Mutating a nanobody against an Actinomycetota response regulator

The most distinctive residue at this site is a phenylalanine in a short loop, with a proline close by on either side. The target is a response regulator from Actinomycetota, and the helices beside that loop present leucines and isoleucines along with several polar and charged residues.

The target sequence, possibly a single domain of the protein: MKRRVLVVDDDALTLEILRTILDLEDFAVRTAGDGEAALAAVAEERPDVLVLDVMMPGLTGFEVCSRLRSEPATGDLPIILLTARDGDDDRRVGLECGADAYLIKPFSPLKLIETIRSIDRAAAPAAAEESA

The starting nanobody (VHH): QVQLQESGGGLVQAGGSLRLSCAASGTTFKPELMGWYRQAPGKEREFVAAILTNGRALYADSVKGRFTISRDNAKNTVYLQMNSLKPEDTAVYYCAVVLADERILRLTMYWGQGTQVTVSS

Modelled complex:
């Protein structure tokens, strides 16, 4: 059964590229172009992993992450943030939203895939044991 | 600055073969994805095939089993072996590469100028 990944970014080219690559890696991919669309997509069908760009017009990735964490139905959703900086921004993000992983842009698509799979193994250890 | 050199197009009879190549230069970044798109007259540009740095490849359904994509990472060069060519494969074939550009913090796509493939019946 394919793991469900929702990718959120306001750059249409980035979404197209990531969809193509994640499809190659046998994920079930949905995309959203802004924070409101992301929240709607999660509410319609909860993904297994959310890949979430921080810098978007309107709702930022931090705000989307905080809203999802505040809701019982999505409070444990694995979230990977895509951020432009580390250091002070990483500390502020950790205080504000509690994402599970961070990738600093620009990131290699292969590094994103590795991060998704790392989070996936941690979130579903029983499934991994059964398939081994 | 990024330059794509395409070669290998031409005229071929149906059932024939061609091998396209495209070398990427003018960058210190290794292409994350290299691939081919095509555009027939009066149609939109459509995906043909793409390949990641680790050798994994994706093909459009219309070319599966007939086309094989490969890449040489040392040369930043992508190849498309096209076998069992059909008249409907007639198009301008465009090389495309994706870079993770540290200067602008984005994935960026670059296109070649295209090479004509004509398959006669």
């Amino acid at each position: 059964m394919k793991r469900r990944v929702l990718v959120v970014d306001d750059d249409a080219l980035t979404l197209e590229i990531l969809r193509t690559i994640l499809d190659l890696e046998d994920f079930a991919v949905r995309t959203a172009g802004d924070g409101e669309a992301a929240l709607a997509a999660v509410a319609e069908e909860r993904p297994d992993v959310l890949v979430l760009d921080v810098m978007m017009p309107g709702l930022t990735g931090f705000e989307v992450c905080s809203r999802l964490r505040s809701e019982p139905a999505t409070g444990d959703l694995p979230i990977i943030l895509l951020t432009a900086r580390d250091g002070d921004d990483d500390r502020r993000v950790g205080l504000e939203c509690g994402a599970d992983a961070y990738l600093i842009k620009p990131f290699s698509p292969l590094k994103l895939i590795e991060t998704i799979r790392s989070i996936d193994r941690a979130a579903a250890p029983a499934a991994a044991e059964e398939s081994a | 600055q990024v330059q794509l050199q395409e070669s290998g197009g031409g005229l071929v009879q149906a059932g024939g073969s061609l091998r396209l190549s495209c070398a990427a230069s003018g960058t210190t970044f290794k292409p994350e994805l290299m691939g081919w798109y095509r555009q027939a007259p009066g149609k939109e540009r459509e995906f043909v095939a793409a390949i990641l740095t680790n050798g994994r490849a994706l093909y459009a359904d219309s070319v599966k089993g007939r086309f094989t994509i490969s890449r040489d990472n040392a040369k930043n060069t992508v190849y498309l072996q096209m076998n069992s060519l059909k008249p409907e494969d007639t198009a301008v074939y465009y090389c495309a590469v994706v870079l993770a550009d540290e200067r602008i913090l984005r994935l960026t796509m670059y296109w070649g100028q295209g090479t004509q493939v004509t398959v006669s019946s």

All structures and outcomes here are computed predictions, unconfirmed by experiment. Numbering is sequential along each chain and follows no antibody scheme. Each variant is built on and compared with the best design so far, called the parent sequence.

1. Arg56→Asp in CDR2 comes with Leu107→Phe in CDR3. Binder Arg56 forms a salt bridge with target Glu25 and a hydrogen bond to the Leu24 backbone, while binder Leu107 rests on target Ile17. Put simply, the pair is predicted to make this binder stick about as well as before, and the parent sequence stays. Asp56 touches target Leu24 but puts a negative charge near Glu25, and the new ring reaches target Thr14, Ile17, Phe107 and Pro109. Broader packing may offset the repulsion, as may a new salt bridge from binder Arg106 to target Asp11.

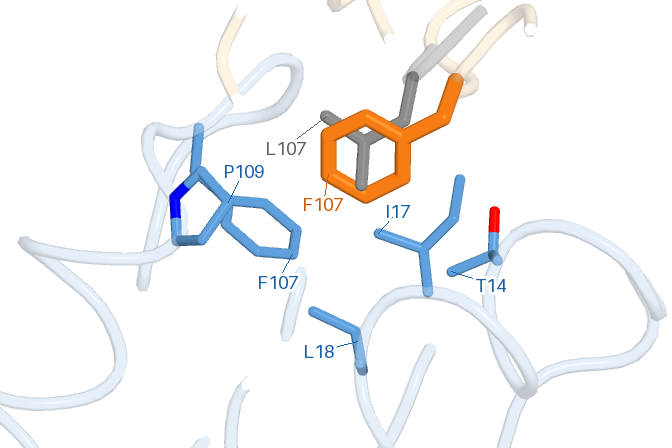
Binder Leu107→Phe, with the old side chain gray, the new one orange, and target Thr14, Ile17, Leu18, Phe107 and Pro109 blue. The close-ups each come from a single predicted structure, whose polar contacts are dashed; the discussion ignores those that don't recur across predictions.

2. Arg106→Lys changes a CDR3 residue that only grazes target Asp11 and Pro106. The binder bearing it is expected to engage the target about as tightly as the parent sequence, so it is not adopted. Lysine brushes Pro106 and keeps the positive charge, which probably explains why so little changes.

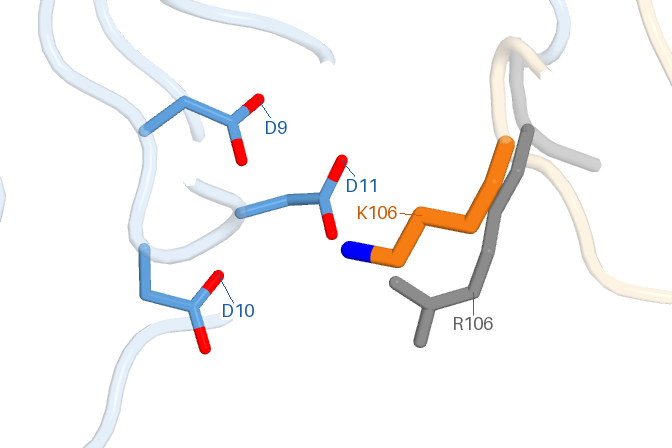
Binder Arg106→Lys beside target Asp9, Asp10 and Asp11.

3. Glu102→Met and Leu107→Arg alter CDR3 residues that lie against target Pro106 and Ile17, respectively. This variant's predicted affinity falls sharply. No reliable binding pose emerges, so its contacts cannot be read. Pushing a charged arginine onto a nonpolar patch is a plausible cost, but the methionine may contribute too.

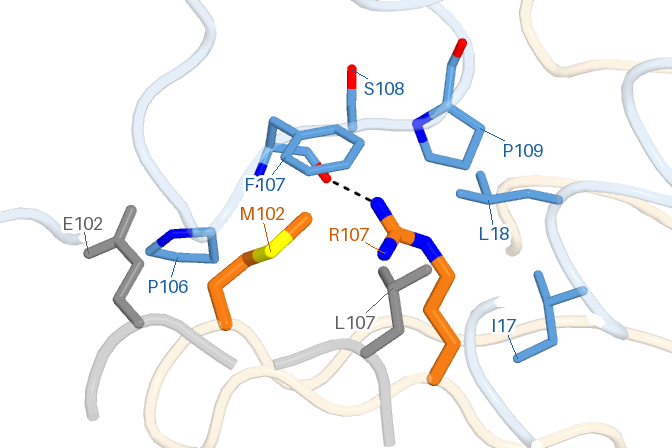
Binder Leu107→Arg and Glu102→Met with target Ile17, Leu18 and the loop from Pro106 to Pro109.

4. Glu32→Ile in CDR1 is paired with Val98→Ile in CDR3. Glu32 hydrogen-bonds to target Ser108 and leans on Pro109, and Val98 contacts target Ile17. The modeling suggests that the pair greatly loosens binding relative to the parent sequence. The nanobody's placement becomes uncertain. Isoleucine cannot make the glutamate's hydrogen bond, and extra bulk at position 98 may crowd the interface, but the two effects cannot be separated.

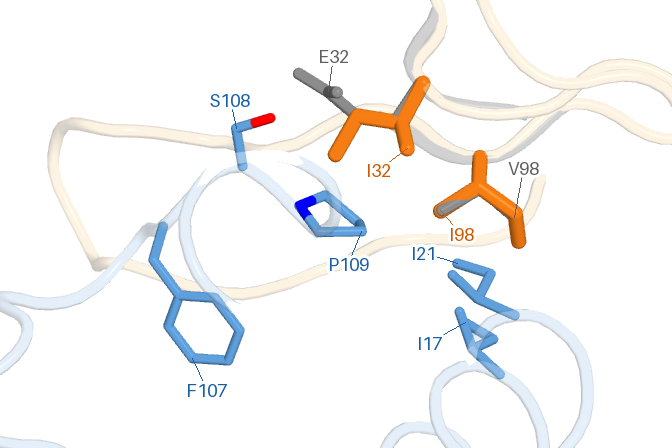
Binder Glu32→Ile and Val98→Ile, overlaid on the parent's pose, with target Ile17, Ile21, Ser108 and Pro109.

5. Arg56→Leu replaces the binder residue paired with target Glu25, while Val98→Ile again enlarges the one on target Ile17. In short, these mutations are predicted to make the binder stick less tightly. There is no dependable geometry to inspect. Its appearance in both weakened variants makes Ile98 a suspect, although losing the salt bridge could also matter here.

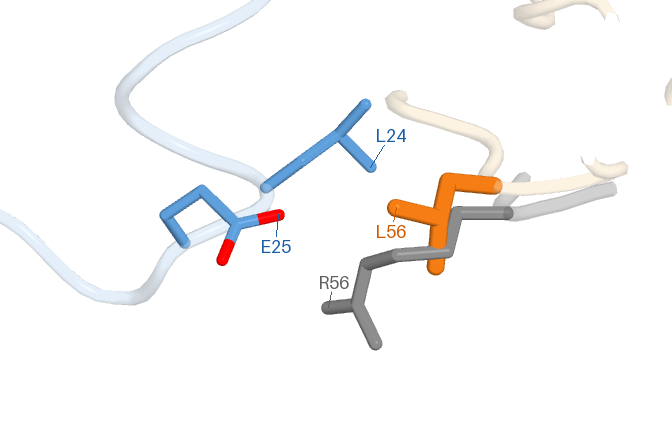
Binder Arg56→Leu next to target Leu24 and Glu25.

6. Glu32→Tyr changes the CDR1 contact with target Ser108 and Pro109, and Leu105→Arg changes the CDR3 contact with target Lys105 and Pro106. The binder carrying both is computed to engage the target less tightly than the parent sequence does. Its pose is unresolved. An arginine near the target's lysine could be repelled, and tyrosine may be too bulky for the glutamate's place.

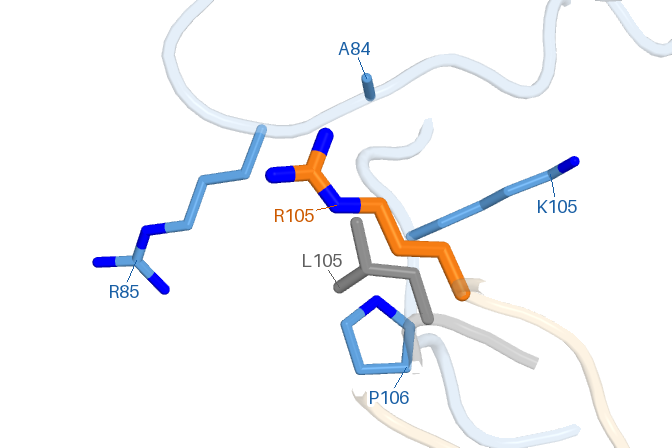
Binder Leu105→Arg near target Ala84, Arg85, Lys105 and Pro106.

7. Asp101→Arg reverses the charge of a CDR3 residue that only skims target Pro106. The variant's predicted affinity decreases, and no trustworthy arrangement of the complex is found. So faint a contact does not explain the loss; perhaps the aspartate helps shape the binder's loop.

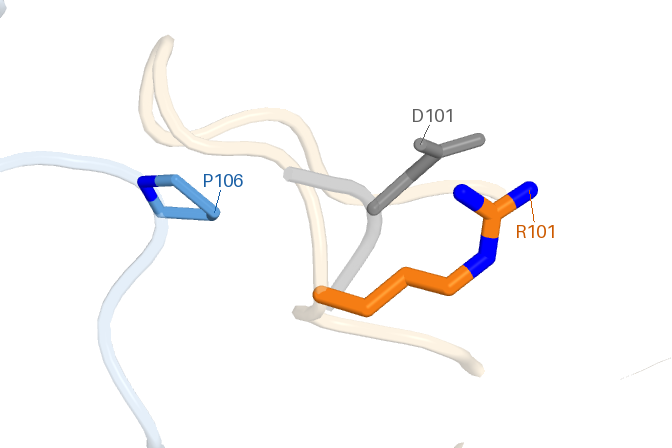
Binder Asp101→Arg, overlaid on the parent's pose, with target Pro106.

8. Leu58→Met in CDR2 and Leu107→Asn in CDR3 replace leucines that sit on target Leu24 and Ile17, respectively. The calculation suggests that together they loosen binding, and it leaves the pose in doubt. Methionine remains hydrophobic, so the short, polar asparagine facing Ile17 seems the likelier cause, though neither is tested alone.

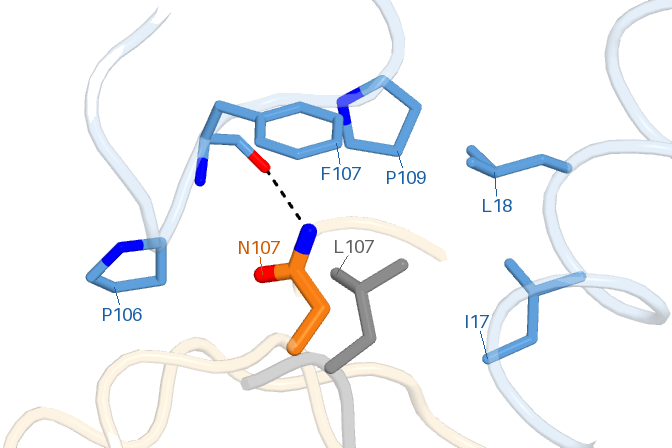
Binder Leu107→Asn among target Ile17, Leu18, Pro106, Phe107 and Pro109.

9. Leu105→Ile moves the branch point of the CDR3 side chain lying against target Lys105 and Pro106. Simply put, the binder is predicted to stick far less tightly, with no well-defined pose. The two residues match in size and are similarly hydrophobic, which points to shape. Branching next to the backbone may disturb either the fit or the loop's conformation.

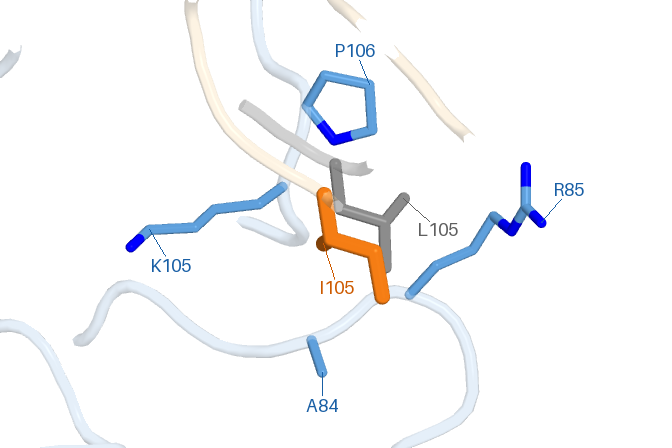
Binder Leu105→Ile near target Ala84, Arg85, Lys105 and Pro106.

10. Thr53→Ile in CDR2 accompanies Leu107→Phe. Thr53 makes only glancing contact with target Leu110, and Leu107 rests on target Ile17. This binder is expected to engage the target about as tightly as the parent sequence, which is retained. Ile53 stays marginal, while the ring again spreads over target Thr14, Ile17, Phe107 and Pro109. Phenylalanine seems tolerated here, but its wider reach brings no evident gain.

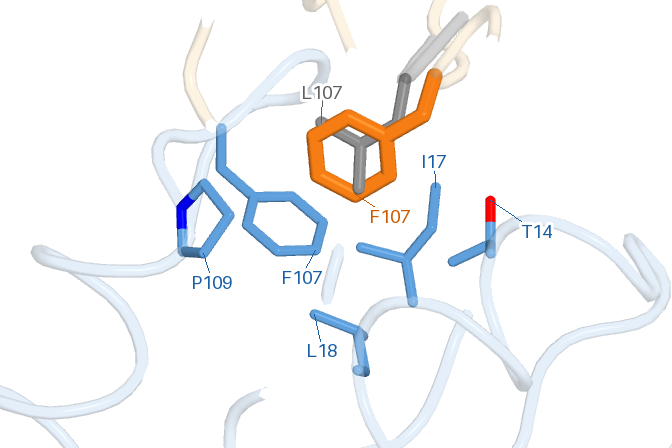
Binder Leu107→Phe with target Thr14, Ile17, Leu18, Phe107 and Pro109.

11. Val98→Asn puts an amide where the CDR3 valine meets target Ile17. The variant's computed affinity drops steeply, and its binding mode cannot be established. Because this mutation stands alone, the loss belongs to position 98. A polar group is probably costly there, since an isoleucine side chain offers it no hydrogen bonds in exchange for lost water.

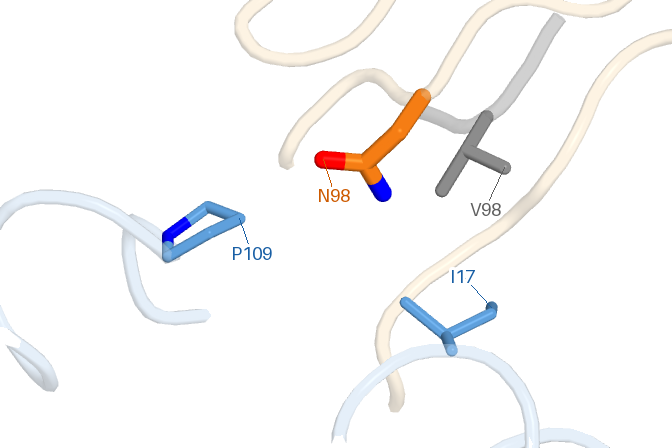
Binder Val98→Asn beside target Ile17 and Pro109.

12. Leu99→Phe and Arg103→Ala change CDR3 residues that have no consistent contact with the target. The modeled complex suggests that the pair tightens binding, and this variant becomes the parent sequence. Neither new residue holds a steady contact either, so direct interactions do not explain the gain. An effect on the loop's shape is possible, and either mutation could be responsible.

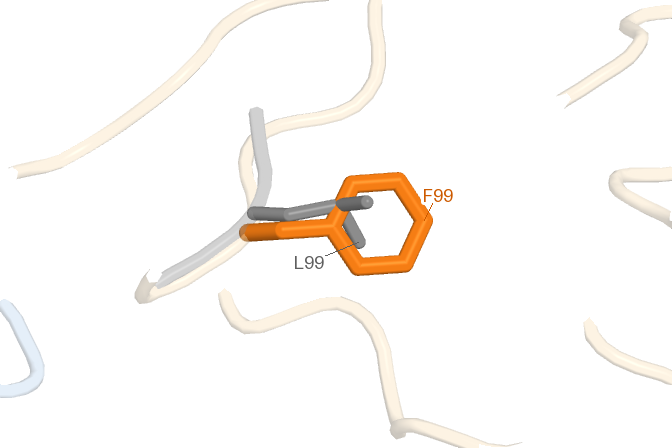
Binder Leu99→Phe, with no target residue close enough to be drawn.

13. Leu52→Tyr enlarges a CDR2 residue that, in the current parent sequence, only brushes target Glu25, Leu110 and Ile113. Put plainly, it is predicted to make the binder stick much more tightly, and it is carried forward. Tyr52 lies against those same residues and hydrogen-bonds to Glu25, so it likely suits both the nonpolar surface and the acid beside it. Elsewhere, binder Leu58 gains contact with Glu25, while binder Phe47, Arg56 and Val98 lose their packing against target Thr20, Glu25 and Ile17, respectively.

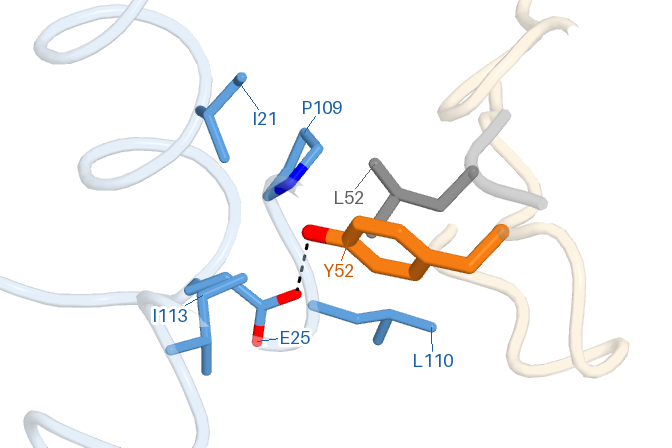
Binder Leu52→Tyr with target Ile21, Glu25, Pro109, Leu110 and Ile113.

14. Asn54→Arg in CDR2 comes with Thr108→Val in CDR3. Asn54 leans on target Leu110, and Thr108 scarcely reaches target Ile17. The binder bearing both is predicted to engage the target less tightly than the parent sequence does. Yet Arg54 keeps the Leu110 contact and adds a salt bridge to target Glu114, Val108 still grazes Ile17, and binder Glu32 gains a hydrogen bond to target Ser108. These contacts do not account for the decline, a reminder that a new salt bridge need not mean a better design.

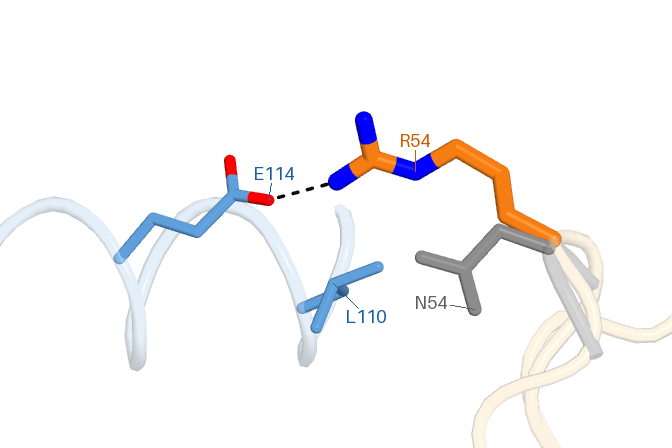
Binder Asn54→Arg near target Leu110 and Glu114.

15. Asp101→Leu and Leu107→Trp both fall in CDR3. Asp101 skims target Pro106, while Leu107 sits against target Ile17 and Pro109. The variant's predicted affinity decreases greatly. Leu101 has no lasting contact, whereas Trp107 covers target Ile17, Leu18, Ile21, Phe107 and Pro109 and hydrogen-bonds to the Phe107 backbone. The indole may be too large despite those contacts. Alternatively, losing Asp101 may do the damage, which would fit variant 7.

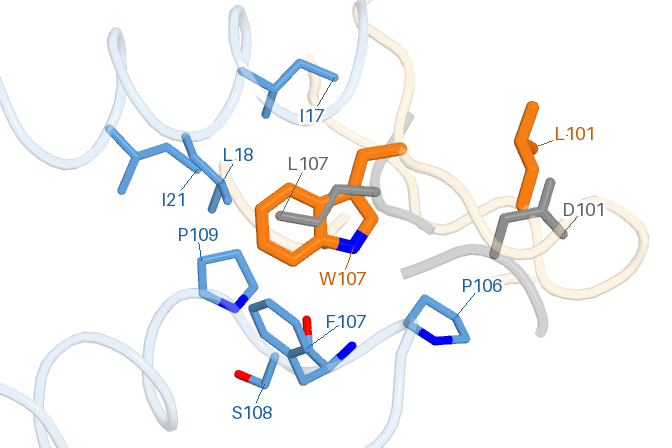
Binder Leu107→Trp and Asp101→Leu with target Ile17, Leu18, Ile21 and the loop from Pro106 to Pro109.

16. Tyr52→Phe removes the hydroxyl from the CDR2 ring that contacts target Glu25, Leu110 and Ile113. The modeled complex suggests much looser binding than with the parent sequence. Phe52 still lies on Leu110 and Ile113, and binder Val98 regains target Ile17, but both the hydrogen bond and the packing between position 52 and Glu25 disappear. This comparison strongly implies that tyrosine's advantage over leucine and phenylalanine depends on its hydroxyl reaching the carboxylate.

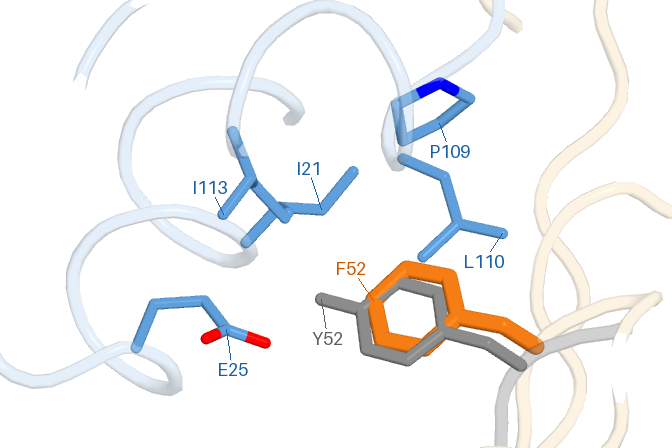
Binder Tyr52→Phe with target Ile21, Glu25, Pro109, Leu110 and Ile113.

17. Arg106→Ile replaces a CDR3 arginine that now forms a salt bridge with target Asp11. In simple terms, the binder is expected to stick less tightly. Ile106 touches Asp11 but cannot pair with its charge. New contacts from binder Glu32, Val98 and Leu107 to target Ser108, Ile17 and Leu18, respectively, apparently do not compensate. Since lysine is tolerated in variant 2, positive charge is probably what this position needs.

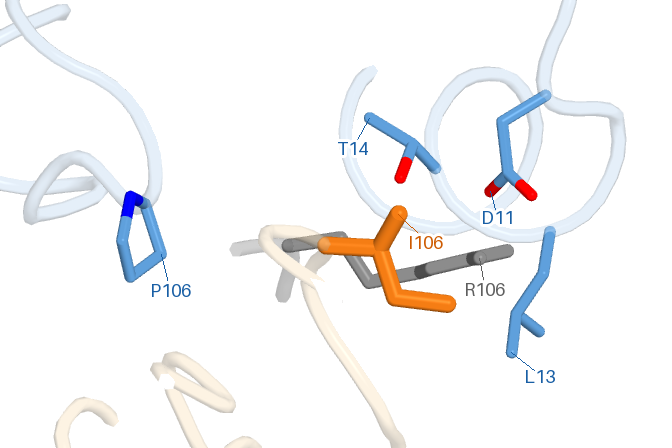
Binder Arg106→Ile near target Asp11, Leu13, Thr14 and Pro106.

18. Thr53→Phe places a ring at a CDR2 position that hardly meets target Leu110. The binder bearing it is predicted to engage the target about as tightly as the parent sequence, and it is not kept. Phe53 finds no stable contact, though binder Leu107 picks up target Leu18. Together with the isoleucine in variant 10, this suggests that position 53 lies largely outside the interface.

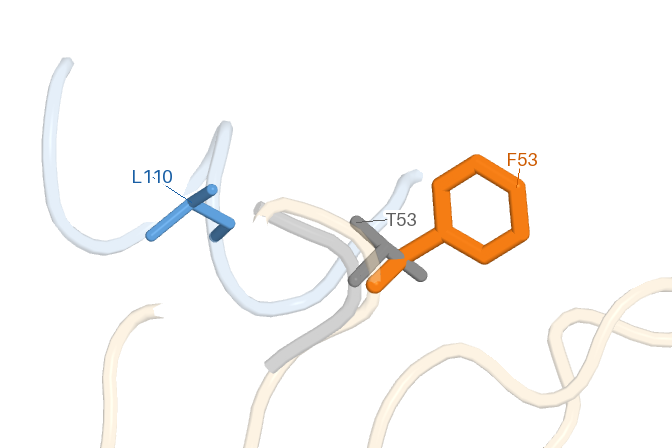
Binder Thr53→Phe near target Leu110.

The best design overall is variant 13, carrying Leu52→Tyr, Leu99→Phe and Arg103→Ala. It is predicted to bind far better than the starting nanobody, and its interface is modeled with confidence.

Its sequence: QVQLQESGGGLVQAGGSLRLSCAASGTTFKPELMGWYRQAPGKEREFVAAIYTNGRALYADSVKGRFTISRDNAKNTVYLQMNSLKPEDTAVYYCAVVFADEAILRLTMYWGQGTQVTVSS

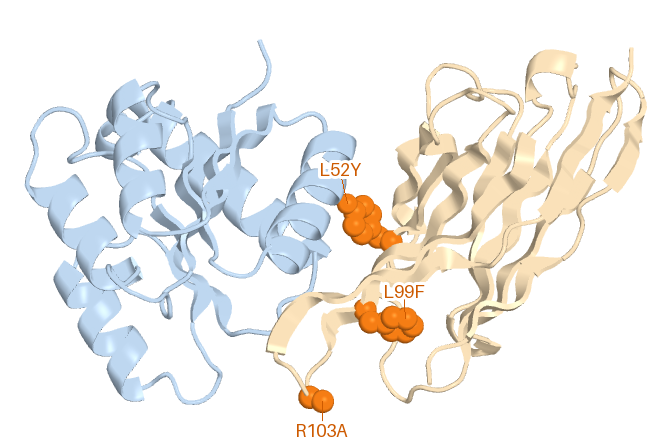
The final complex, with the target pale blue, the binder pale orange, and the mutated side chains Tyr52, Phe99 and Ala103 as orange spheres.

So what does this target want from a binder? The predictions most clearly favor tyrosine at binder position 52, with its ring on target Leu110 and Ile113 and its hydroxyl on Glu25. Around it, binder Phe47 and Leu58 cover target Leu24, binder Asn54 meets target Leu110, and binder Arg56 pairs with target Glu25 despite lying near target Arg117. In CDR1, Glu32 rests against target Ser108 and Pro109.

In CDR3, the predictions favor valine over asparagine at 98, leucine over isoleucine at 105, and a positive side chain at 106 facing target Asp11. Binder position 107 appears to suit leucine or phenylalanine against target Ile17 and Pro109. Binder Met109 also covers Ile17, while binder Ala100 and Glu102 lie on target Pro106. The binder's Phe99 and Ala103 are favored as a pair, and Asp101 is best left in place.

The predictions argue against removing the Tyr52 hydroxyl or the charge at binder position 106. They also disfavor the variants with isoleucine at 98, a replacement for Glu32, or arginine, asparagine or tryptophan at 107, although each of those mutations comes with another that may share the blame.